# Substitutions in a minibinder against a Brachyspira leucine-rich repeat protein

The binder covers a surface near the C-terminal end of the target chain, where an exposed β-strand runs beside loops and short helical segments bearing both hydrophobic and charged side chains. The target is a leucine-rich repeat protein from Brachyspira, possibly a single domain of it, and the binder is a 69-residue minibinder.

Target sequence: MTDNDFHKLIKWAENNQAYNISSMTKKQIISAKELNLSTLDINRIPIEIFKLTNIEKLYLSFNYIEKIPKQIKNLKKLKVLDISANNIKVIPKEIFDLEMLEYLNISNNYIDKIDNDIESL

Starting binder sequence: MGVYEVFPELKKMDQESVSKYMEPGIEDGLLVLDLTITKEEIYNFLLENIEILRLVSDKLVIKKKKKEN

The two are predicted to dock like this:
């Protein structure tokens, strides 16, 4: 994670009232194993989250997220993903590349496909 | 109350495949699918059953069994 990536993520976090993130130093955020971004009115996951490769638990419940990016595969230590209560229609196949994943909560979404995003095909 | 009584849609899945690949259950009103298969088989199993899983997706949680050691 570059300094530019860190500053973008902190600015995003401030704009979205994610004060647990915006209060972190660069060293703290790079080493973070758990991020809770639930109930923050998020409609798009910032791409810089997928550069935080030490994350083991990611909570994104009760937002307005429509897409899980293919970059989810970069979180190779991820054990827990909670994306419940969002607007997701497609589970990308890259989720199943996450060898450490033990828990996936997709409840309260609009899931109708497990594969690549149709719009990118 | 049993899982098939709460989620009768699961009866439409091929029951030999269900018994081979997963243990369905209920936790806190959510349908929990405890998968016993490898990464490659999980993707294909879910894809083959997506029409049925879509009907229950509102309550769906997927778990993967931990390796024994």
């Amino acid at each position: 994670m570059t300094d530019n990536d860190f500053h973008k993520l902190i600015k995003w976090a401030e704009n979205n009232q994610a004060y647990n993130i915006s209060s972190m130093t660069k060293k703290q955020i790079i080493s973070a194993k758990e991020l809770n971004l639930s109930t923050l009115d998020i409609n798009r996951i910032p791409i810089e989250i997928f550069k935080l490769t030490n994350i083991e638990k990611l909570y994104l419940s009760f937002n307005y997220i429509e897409k899980i990016p293919k970059q989810i595969k970069n979180l190779k230590k991820l054990k827990v993903l909670d994306i419940s209560a969002n607007n997701i229609k497609v589970i990308p196949k890259e989720i199943f590349d996450l060898e450490m994943l033990e828990y996936l909560n997709i409840s309260n979404n609009y899931i109708d496909k497990i594969d690549n995003d149709i719009e990118s095909l | 109350m049993g899982v098939y009584e709460v989620f009768p849609e699961l009866k439409k899945m091929d029951q030999e495949s269900v018994s081979k690949y997963m243990e369905p259950g209920i936790e806190d009103g959510l349908l929990v699918l405890d998968l016993t298969i490898t990464k490659e088989e999980i993707y294909n199993f879910l894809l083959e059953n997506i029409e049925i899983l879509r009907l229950v997706s509102d309550k769906l949680v997927i778990k993967k069994k931990k390796k024994e050691n």

All structures and effects on binding described here come from computation, not experiment.

In the starting model, the binder's third helix lays K39, I42, Y43, L46, I50 and R54 across a patch that includes target F96, D112 and I114. A loop carrying binder S57 and D58 leads into the third strand, whose L60, I62 and K64 form backbone hydrogen bonds along the target from S107 to E102. Each mutant is made from, and compared with, the parent sequence, meaning the best design up to that point.

## K64I

K64I is predicted to destabilize the complex. In the parent sequence, strand residue K64 shares a backbone hydrogen bond with target E102, whereas the mutant has no reliable binding pose. Isoleucine offers the same backbone groups, so this contact does not explain the loss. The substitution is dropped.

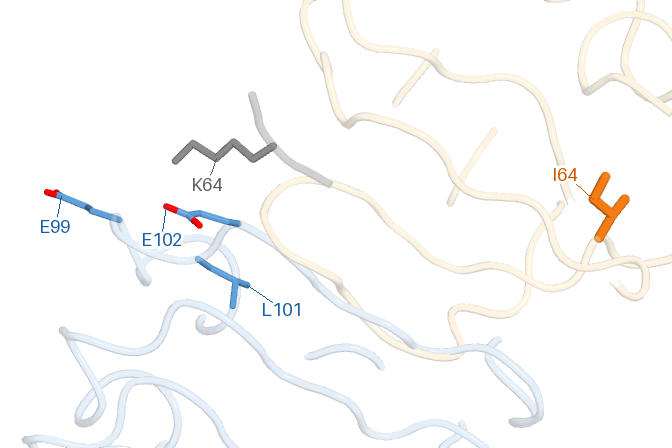
Binder K64I near target E99, L101 and E102, with the old side chain in gray, the new one in orange and target residues in blue. These views use one predicted model apiece and draw its polar contacts as dashes; the discussion ignores those that don't recur across predictions.

## Y43F, S57Q and L60Q

With Y43F, S57Q and L60Q, the modelled interaction gets weaker. Binder Y43 lies against target K93, F96 and I114 and hydrogen-bonds to D115, while binder S57 touches target I111 and binder L60 rests on target I106. The mutant cannot be placed with confidence. Removing the tyrosine hydroxyl or putting a polar amide beside I106 could each be costly, but their effects cannot be separated.

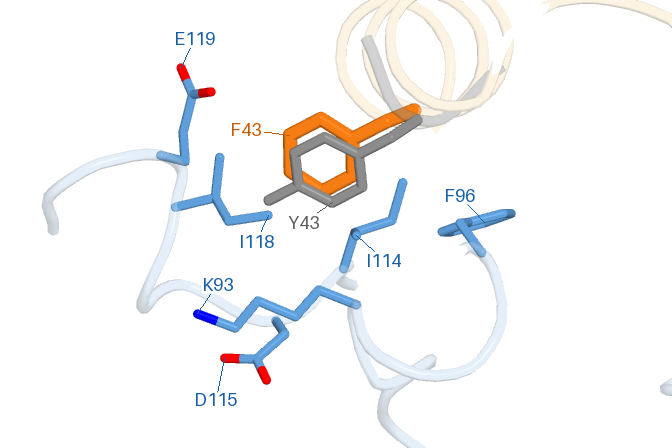
Binder Y43F with target K93, F96, I114 and D115.

## L30R and S57N

The mutant carrying L30R and S57N is a poorer predicted binder. L30, in the binder's second strand, only grazes target N105 and S107, and loop residue S57 sits against target I111. No dependable pose emerges to show whether the long, charged arginine or the larger loop side chain is responsible.

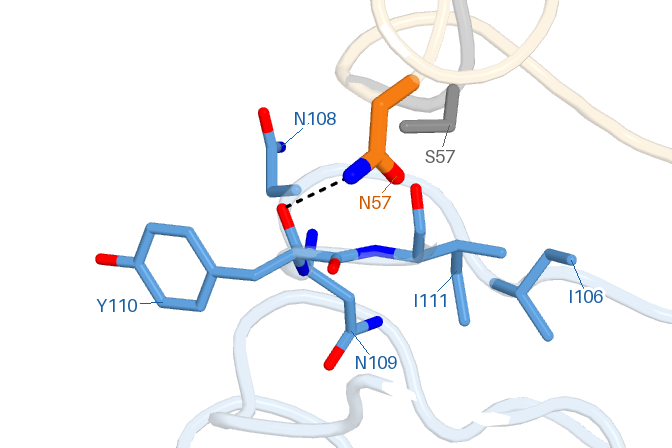
Binder S57N with target I106, N108 and I111.

## K39F

K39F gives a large predicted gain. The lysine, in the third helix, contacts target F96 and D97 and forms a salt bridge with E99. Phenylalanine gives up that charge pair and settles against target F96, L101, E102 and L104, while binder I42 loses its contact with F96. Covering this largely hydrophobic cluster with a nonpolar ring is probably worth more than the salt bridge. The mutant becomes the parent sequence.

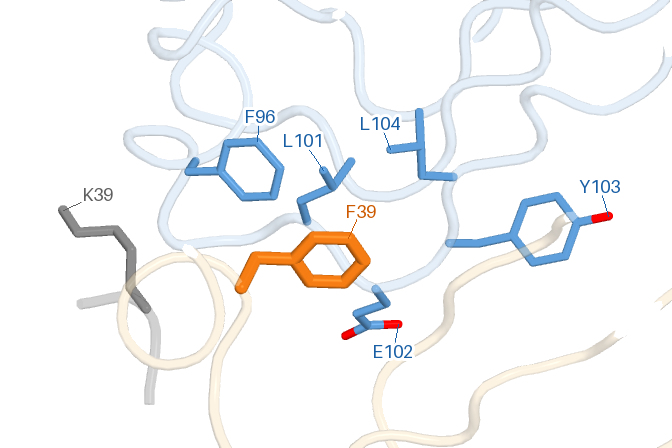
Binder K39F with target F96, L101, E102 and L104.

## L47F

The predicted effect of L47F is strongly negative. Leucine and phenylalanine at this helix position both make only glancing contact with target I114, so the contacts leave the result unexplained. The bulkier ring may disturb the binder's own packing. L47 is retained.

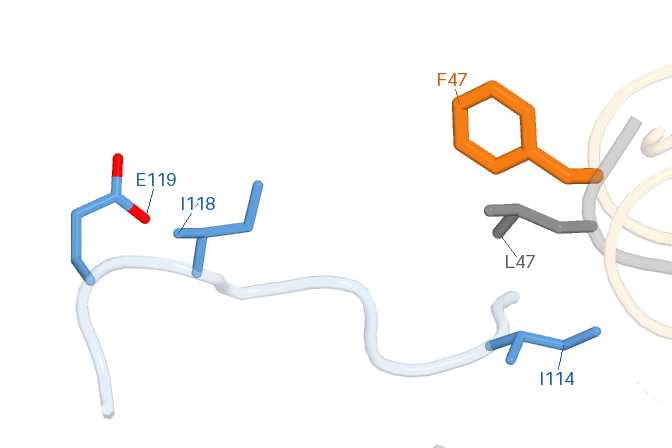
Binder L47F with target I114, I118 and E119.

## K59Y and E68K

Together, K59Y and E68K are predicted to stabilize the complex. Loop residue K59 brushes target S107 and N108, the tyrosine brushes only S107, and position 68 has no persistent target contact in either form. Elsewhere, binder L47 comes to rest on target I114, and binder K64 stops packing against target E102 but keeps its backbone bond. The benefit may be indirect and cannot be assigned to either substitution. Both enter the parent sequence.

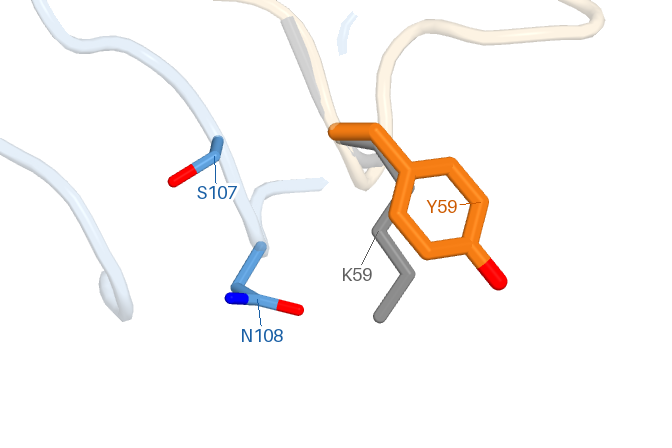
Binder K59Y with target S107 and N108.

## F39I, L60I and K66V

Combining F39I, L60I and K66V produces a large predicted loss. In the parent sequence, F39 covers target F96, L101, E102 and L104, binder L60 pairs with the backbone of target I106 and S107, and binder K66 just reaches target E102. The mutant has no trustworthy pose. Isoleucine may fill the ring's site poorly, although the strand substitutions could also contribute.

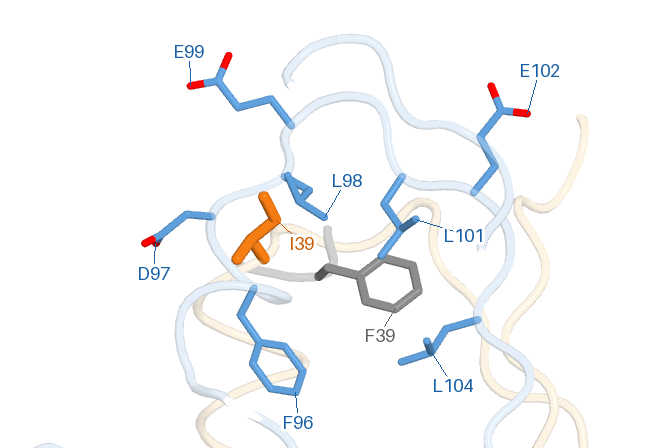
Binder F39I with target F96, L101, E102 and L104.

## Y4F, Y59K and K64I

The modelled interaction gets much weaker with Y4F, Y59K and K64I. Binder Y4 has no lasting target contact, Y59 skims target S107, and K64 bonds to the backbone of target E102. The mutant, which restores the original lysine at position 59, cannot be docked reliably, and these sparse contacts do not account for so large a change.

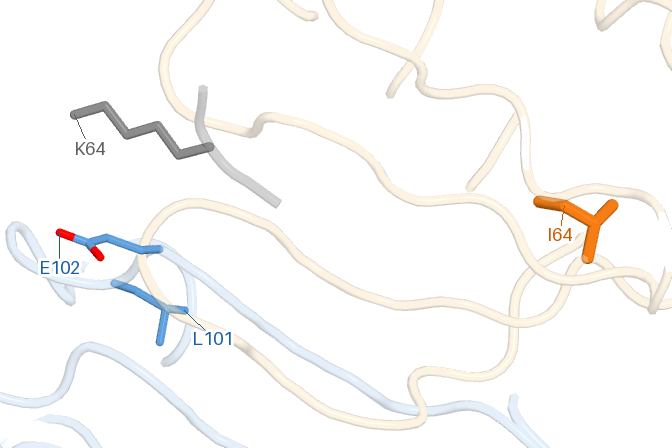
Binder K64I with target L101 and E102.

## F39A and L60I

F39A with L60I makes a far poorer predicted binder. A methyl group is unlikely to span the target surface that F39 covers, from F96 to L104, and L60I moves the side-chain branch closer to the backbone beside target I106. Either could loosen the packing, but the mutant's placement is too uncertain to tell.

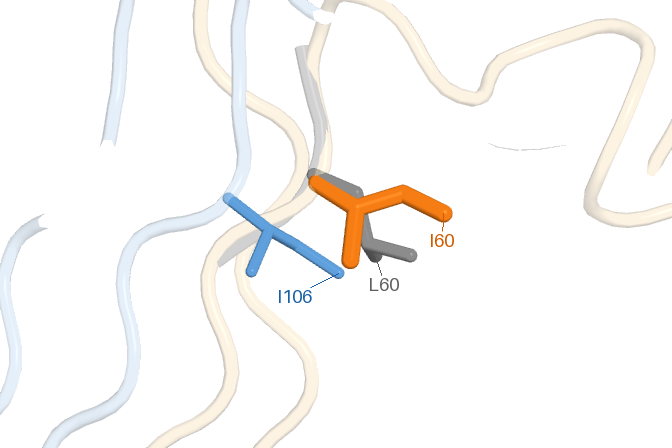
Binder L60I with target I106.

## Y43R and S57I

Y43R and S57I are predicted to destabilize the complex greatly. Arginine keeps contact with target F96 and reaches N116, but lacks the tyrosine's packing against K93 and I114 and its hydrogen bond to the D115 backbone. In the loop, isoleucine exchanges the serine's hydrogen bond to the target I111 backbone for packing on that residue.

Binder L46 and I62 gain contacts with target I114 and L104, respectively, while binder I50 parts from target K113. The added packing apparently does not make up for what is lost.

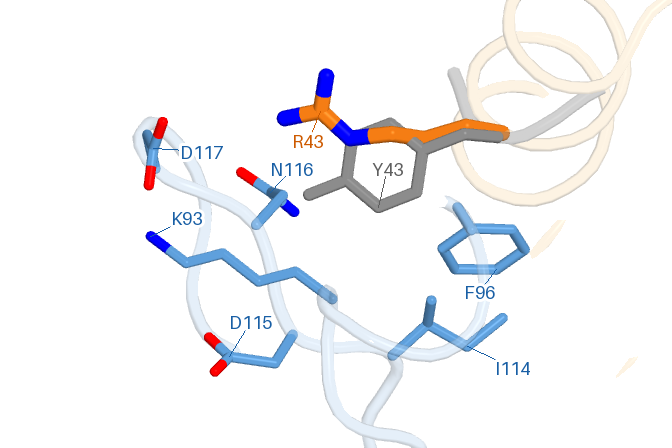
Binder Y43R with target K93, F96, I114, D115 and N116.

## Y43Q, D58P and L60F

For Y43Q, D58P and L60F, the predicted effect is strongly negative. No convincing pose is found, so only the parent's contacts offer clues. Glutamine removes the ring lying on target F96 and I114, and phenylalanine adds bulk beside target I106. Proline restricts the backbone and lacks an amide hydrogen, which could upset the backbone pairing of binder position 58 with target N108.

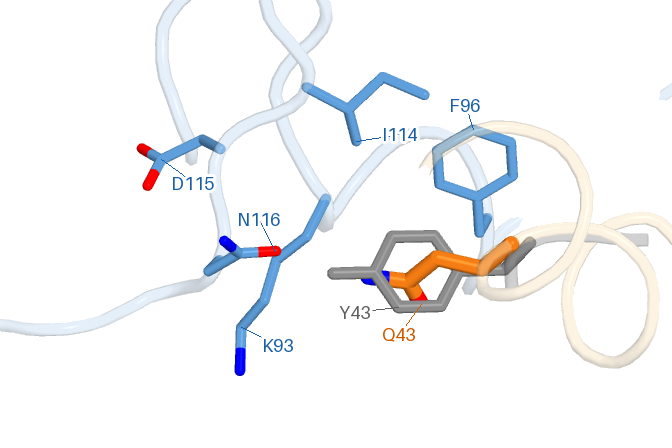
Binder Y43Q with target K93, F96, I114 and D115.

## F39Y

F39Y alone brings a large predicted loss. Tyrosine still touches target F96 but no longer packs against L101, E102 or L104. Binder I62 gains contact with target L104, and binder L47 leaves target I114. Since the side chains differ only by a hydroxyl, the site occupied by F39 probably lacks the room or the hydrogen-bonding partner for that group.

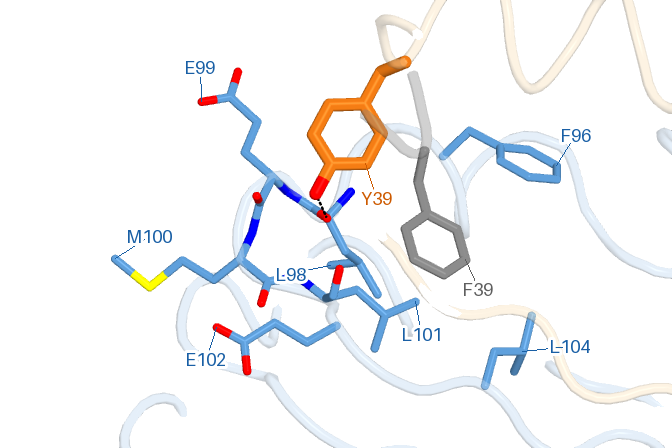
Binder F39Y with target F96, L101, E102 and L104.

## Y43N

With Y43N, the modelled interaction becomes much weaker. The short amide retains contact with target F96 but loses K93, I114 and the hydrogen bond to the D115 backbone. The only new packing is between binder K64 and target E102. In this parent sequence, little seems to replace what the tyrosine provides.

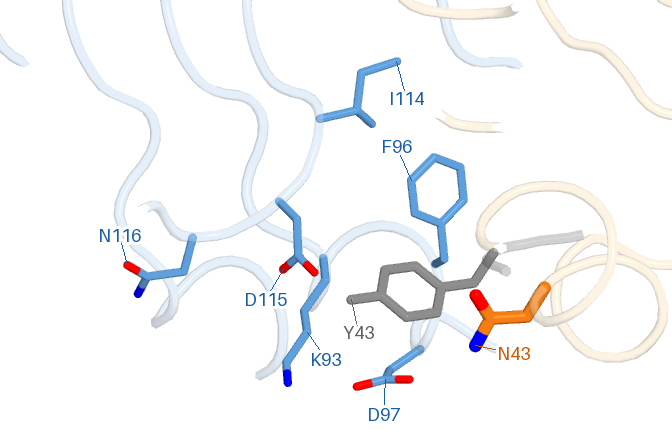
Binder Y43N with target K93, F96, I114 and D115.

## I50L and L60I

The I50L and L60I mutant is a much poorer predicted binder. Helix residue L50 keeps the isoleucine's contacts with target K113 and I114 and adds D112, while binder I60 preserves the backbone bonds to target I106 and S107 and the packing on I106. Binder L47 loses target I114. These modest differences do not readily explain the result, though they suggest that side-chain shape matters as well as hydrophobicity.

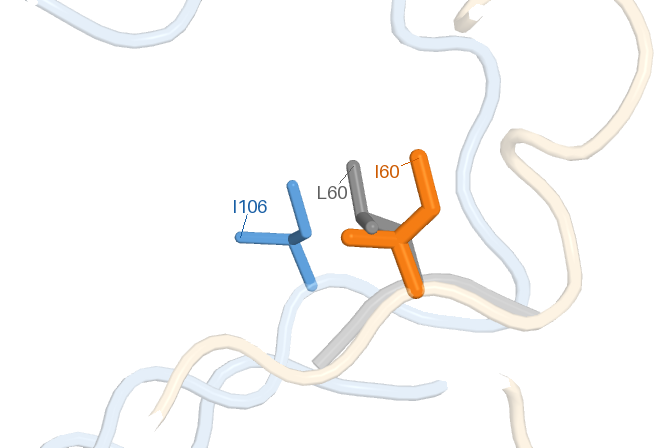
Binder L60I beside target I106.

## I50E, Y59Q and K64I

A large predicted loss follows from I50E, Y59Q and K64I. Glutamate hardly reaches target K113 and I114, against which I50 packs. Position 59 still grazes target S107, and position 64 keeps its backbone bond to target E102. Along the helix, binder L46 moves from target F96 to I114, binder L47 loses I114, and binder L53 meets target I111 and K113. A charge on the helix's hydrophobic face is a plausible cause, though it is not isolated here.

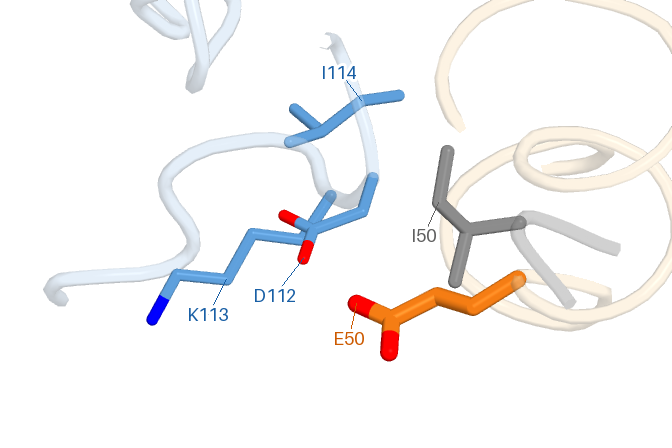
Binder I50E with target D112, K113 and I114.

## I37G, Y43N and K64I

I37G, Y43N and K64I together yield a better predicted binder. Position 37, in the second strand, has no steady contact with the target before or after. N43 gives up the tyrosine's contacts with target K93, I114 and D115, but packs against F96 and hydrogen-bonds to its backbone. Binder I64 keeps the backbone bond to target E102 and also packs against it.

The helix contacts rearrange, with binder I50 gaining target F96, binder R54 gaining target I114, and binder F39 leaving target F96, L101 and L104 for E99. Y43N and K64I are each unfavorable alone in the backgrounds tested earlier, so their effects appear to depend on context. Glycine may let the helix settle differently, but no mutant tests it alone. All three substitutions pass into the parent sequence.

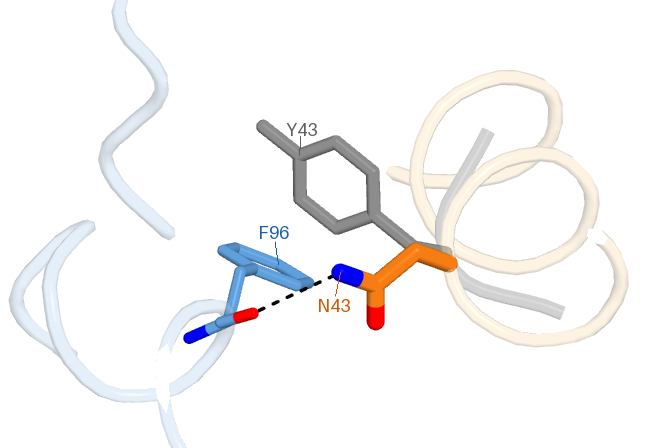
Binder Y43N with target F96.

## I50D

I50D is predicted to destabilize the complex. Isoleucine rests on target F96 and I114, whereas aspartate only brushes I114. Binder R54 also loses target I114, and binder K66 loses its hydrogen bond to the target L101 backbone. As with the earlier glutamate, a carboxylate seems ill suited to this nonpolar patch, and I50 stays.

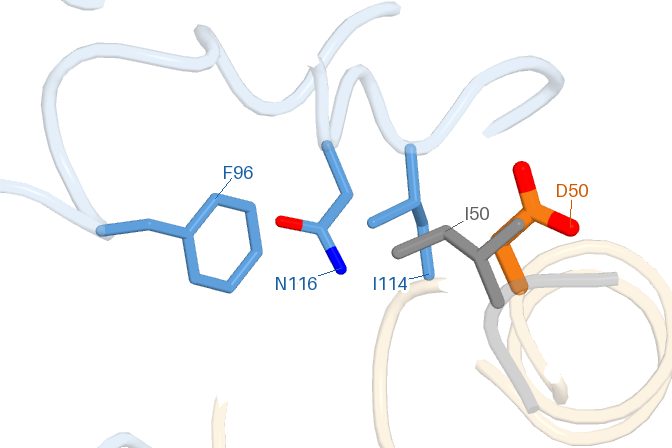
Binder I50D with target F96, I114 and N116.

## S57Y

S57Y has a strongly negative predicted effect. Tyrosine keeps the serine's contact with target I111 and extends to I106, while binder L30 and F39 gain target S107 and D97, respectively. However, binder L47 separates from target N116, and binder R54 from target I114. Fitting a large ring into the loop may shift the helix out of its preferred position, and the serine is kept.

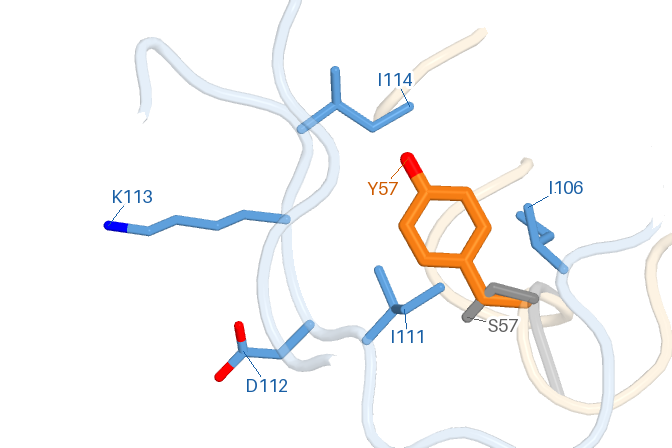
Binder S57Y with target I106, I111 and I114.

## N43Y

The modelled interaction gets weaker with the reversion N43Y. Tyrosine recovers its contacts with target K93, I114 and the D115 backbone, but lacks the asparagine's hydrogen bond to the F96 backbone. Binder F39 returns to target F96, binder I50 to target K113, and binder S57 to its bond with the target I111 backbone.

In exchange, binder I50 loses target F96, binder R54 loses target I114, and binder K66 loses its bond to the target E99 backbone. Asparagine is thus favored in this background, perhaps because its smaller size lets the rest of the helix lie better on the target.

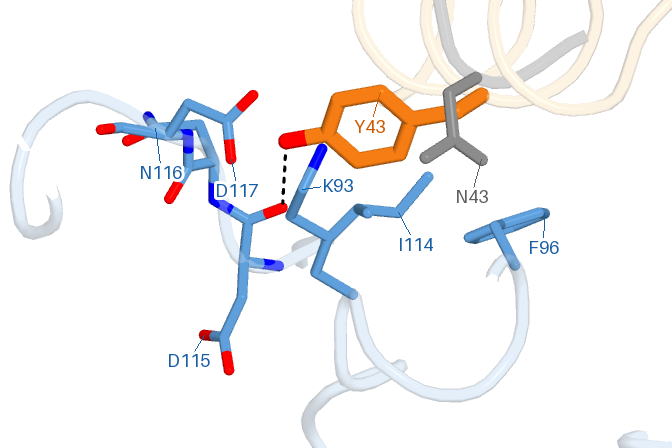
Binder N43Y with target K93, F96, I114 and D115.

## The design carrying I37G, K39F, Y43N, K59Y, K64I and E68K

The best design overall is the parent sequence reached with I37G, Y43N and K64I, which also inherits K39F, K59Y and E68K. It is a far better predicted binder than the starting design, and its interface is modelled with confidence.

Final binder sequence: MGVYEVFPELKKMDQESVSKYMEPGIEDGLLVLDLTGTFEEINNFLLENIEILRLVSDYLVIKIKKKKN

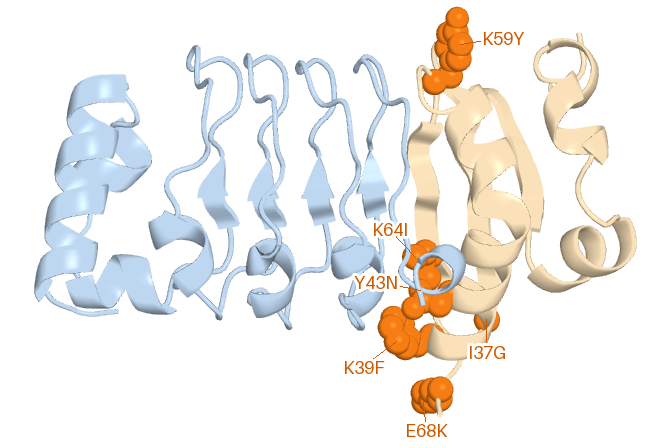
The whole final complex, with the target in pale blue, the binder in pale orange and side chains that differ from the start as orange spheres.

Against this target, the predictions favor a binder that pairs a strand with the exposed backbone and lays a helix over the neighboring hydrophobic patch. Binder D58, L60, I62 and I64 supply the backbone hydrogen bonds from target N108 to E102. Binder V61 and K63 rest on target Y103, and binder K66 bonds to the backbone of target E99 and L101. Leucine is the safest choice at position 60, and proline is suspect at 58, although both positions are altered only alongside others.

On the helix, binder L46, L47 and I50 cover target F96, while I50 and R54 cover target I114. The models favor aliphatic side chains at 47 and 50 and a small serine at 57, and disfavor phenylalanine at 47, an acid at 50 and tyrosine at 57. At position 39, phenylalanine is much preferred to lysine or tyrosine where they are compared, although its contacts shift to target E99 in the final design. Position 43 needs a side chain that engages target F96 and suits the rest of the binder: the predictions favor tyrosine with I37 and K64, but asparagine with G37 and I64.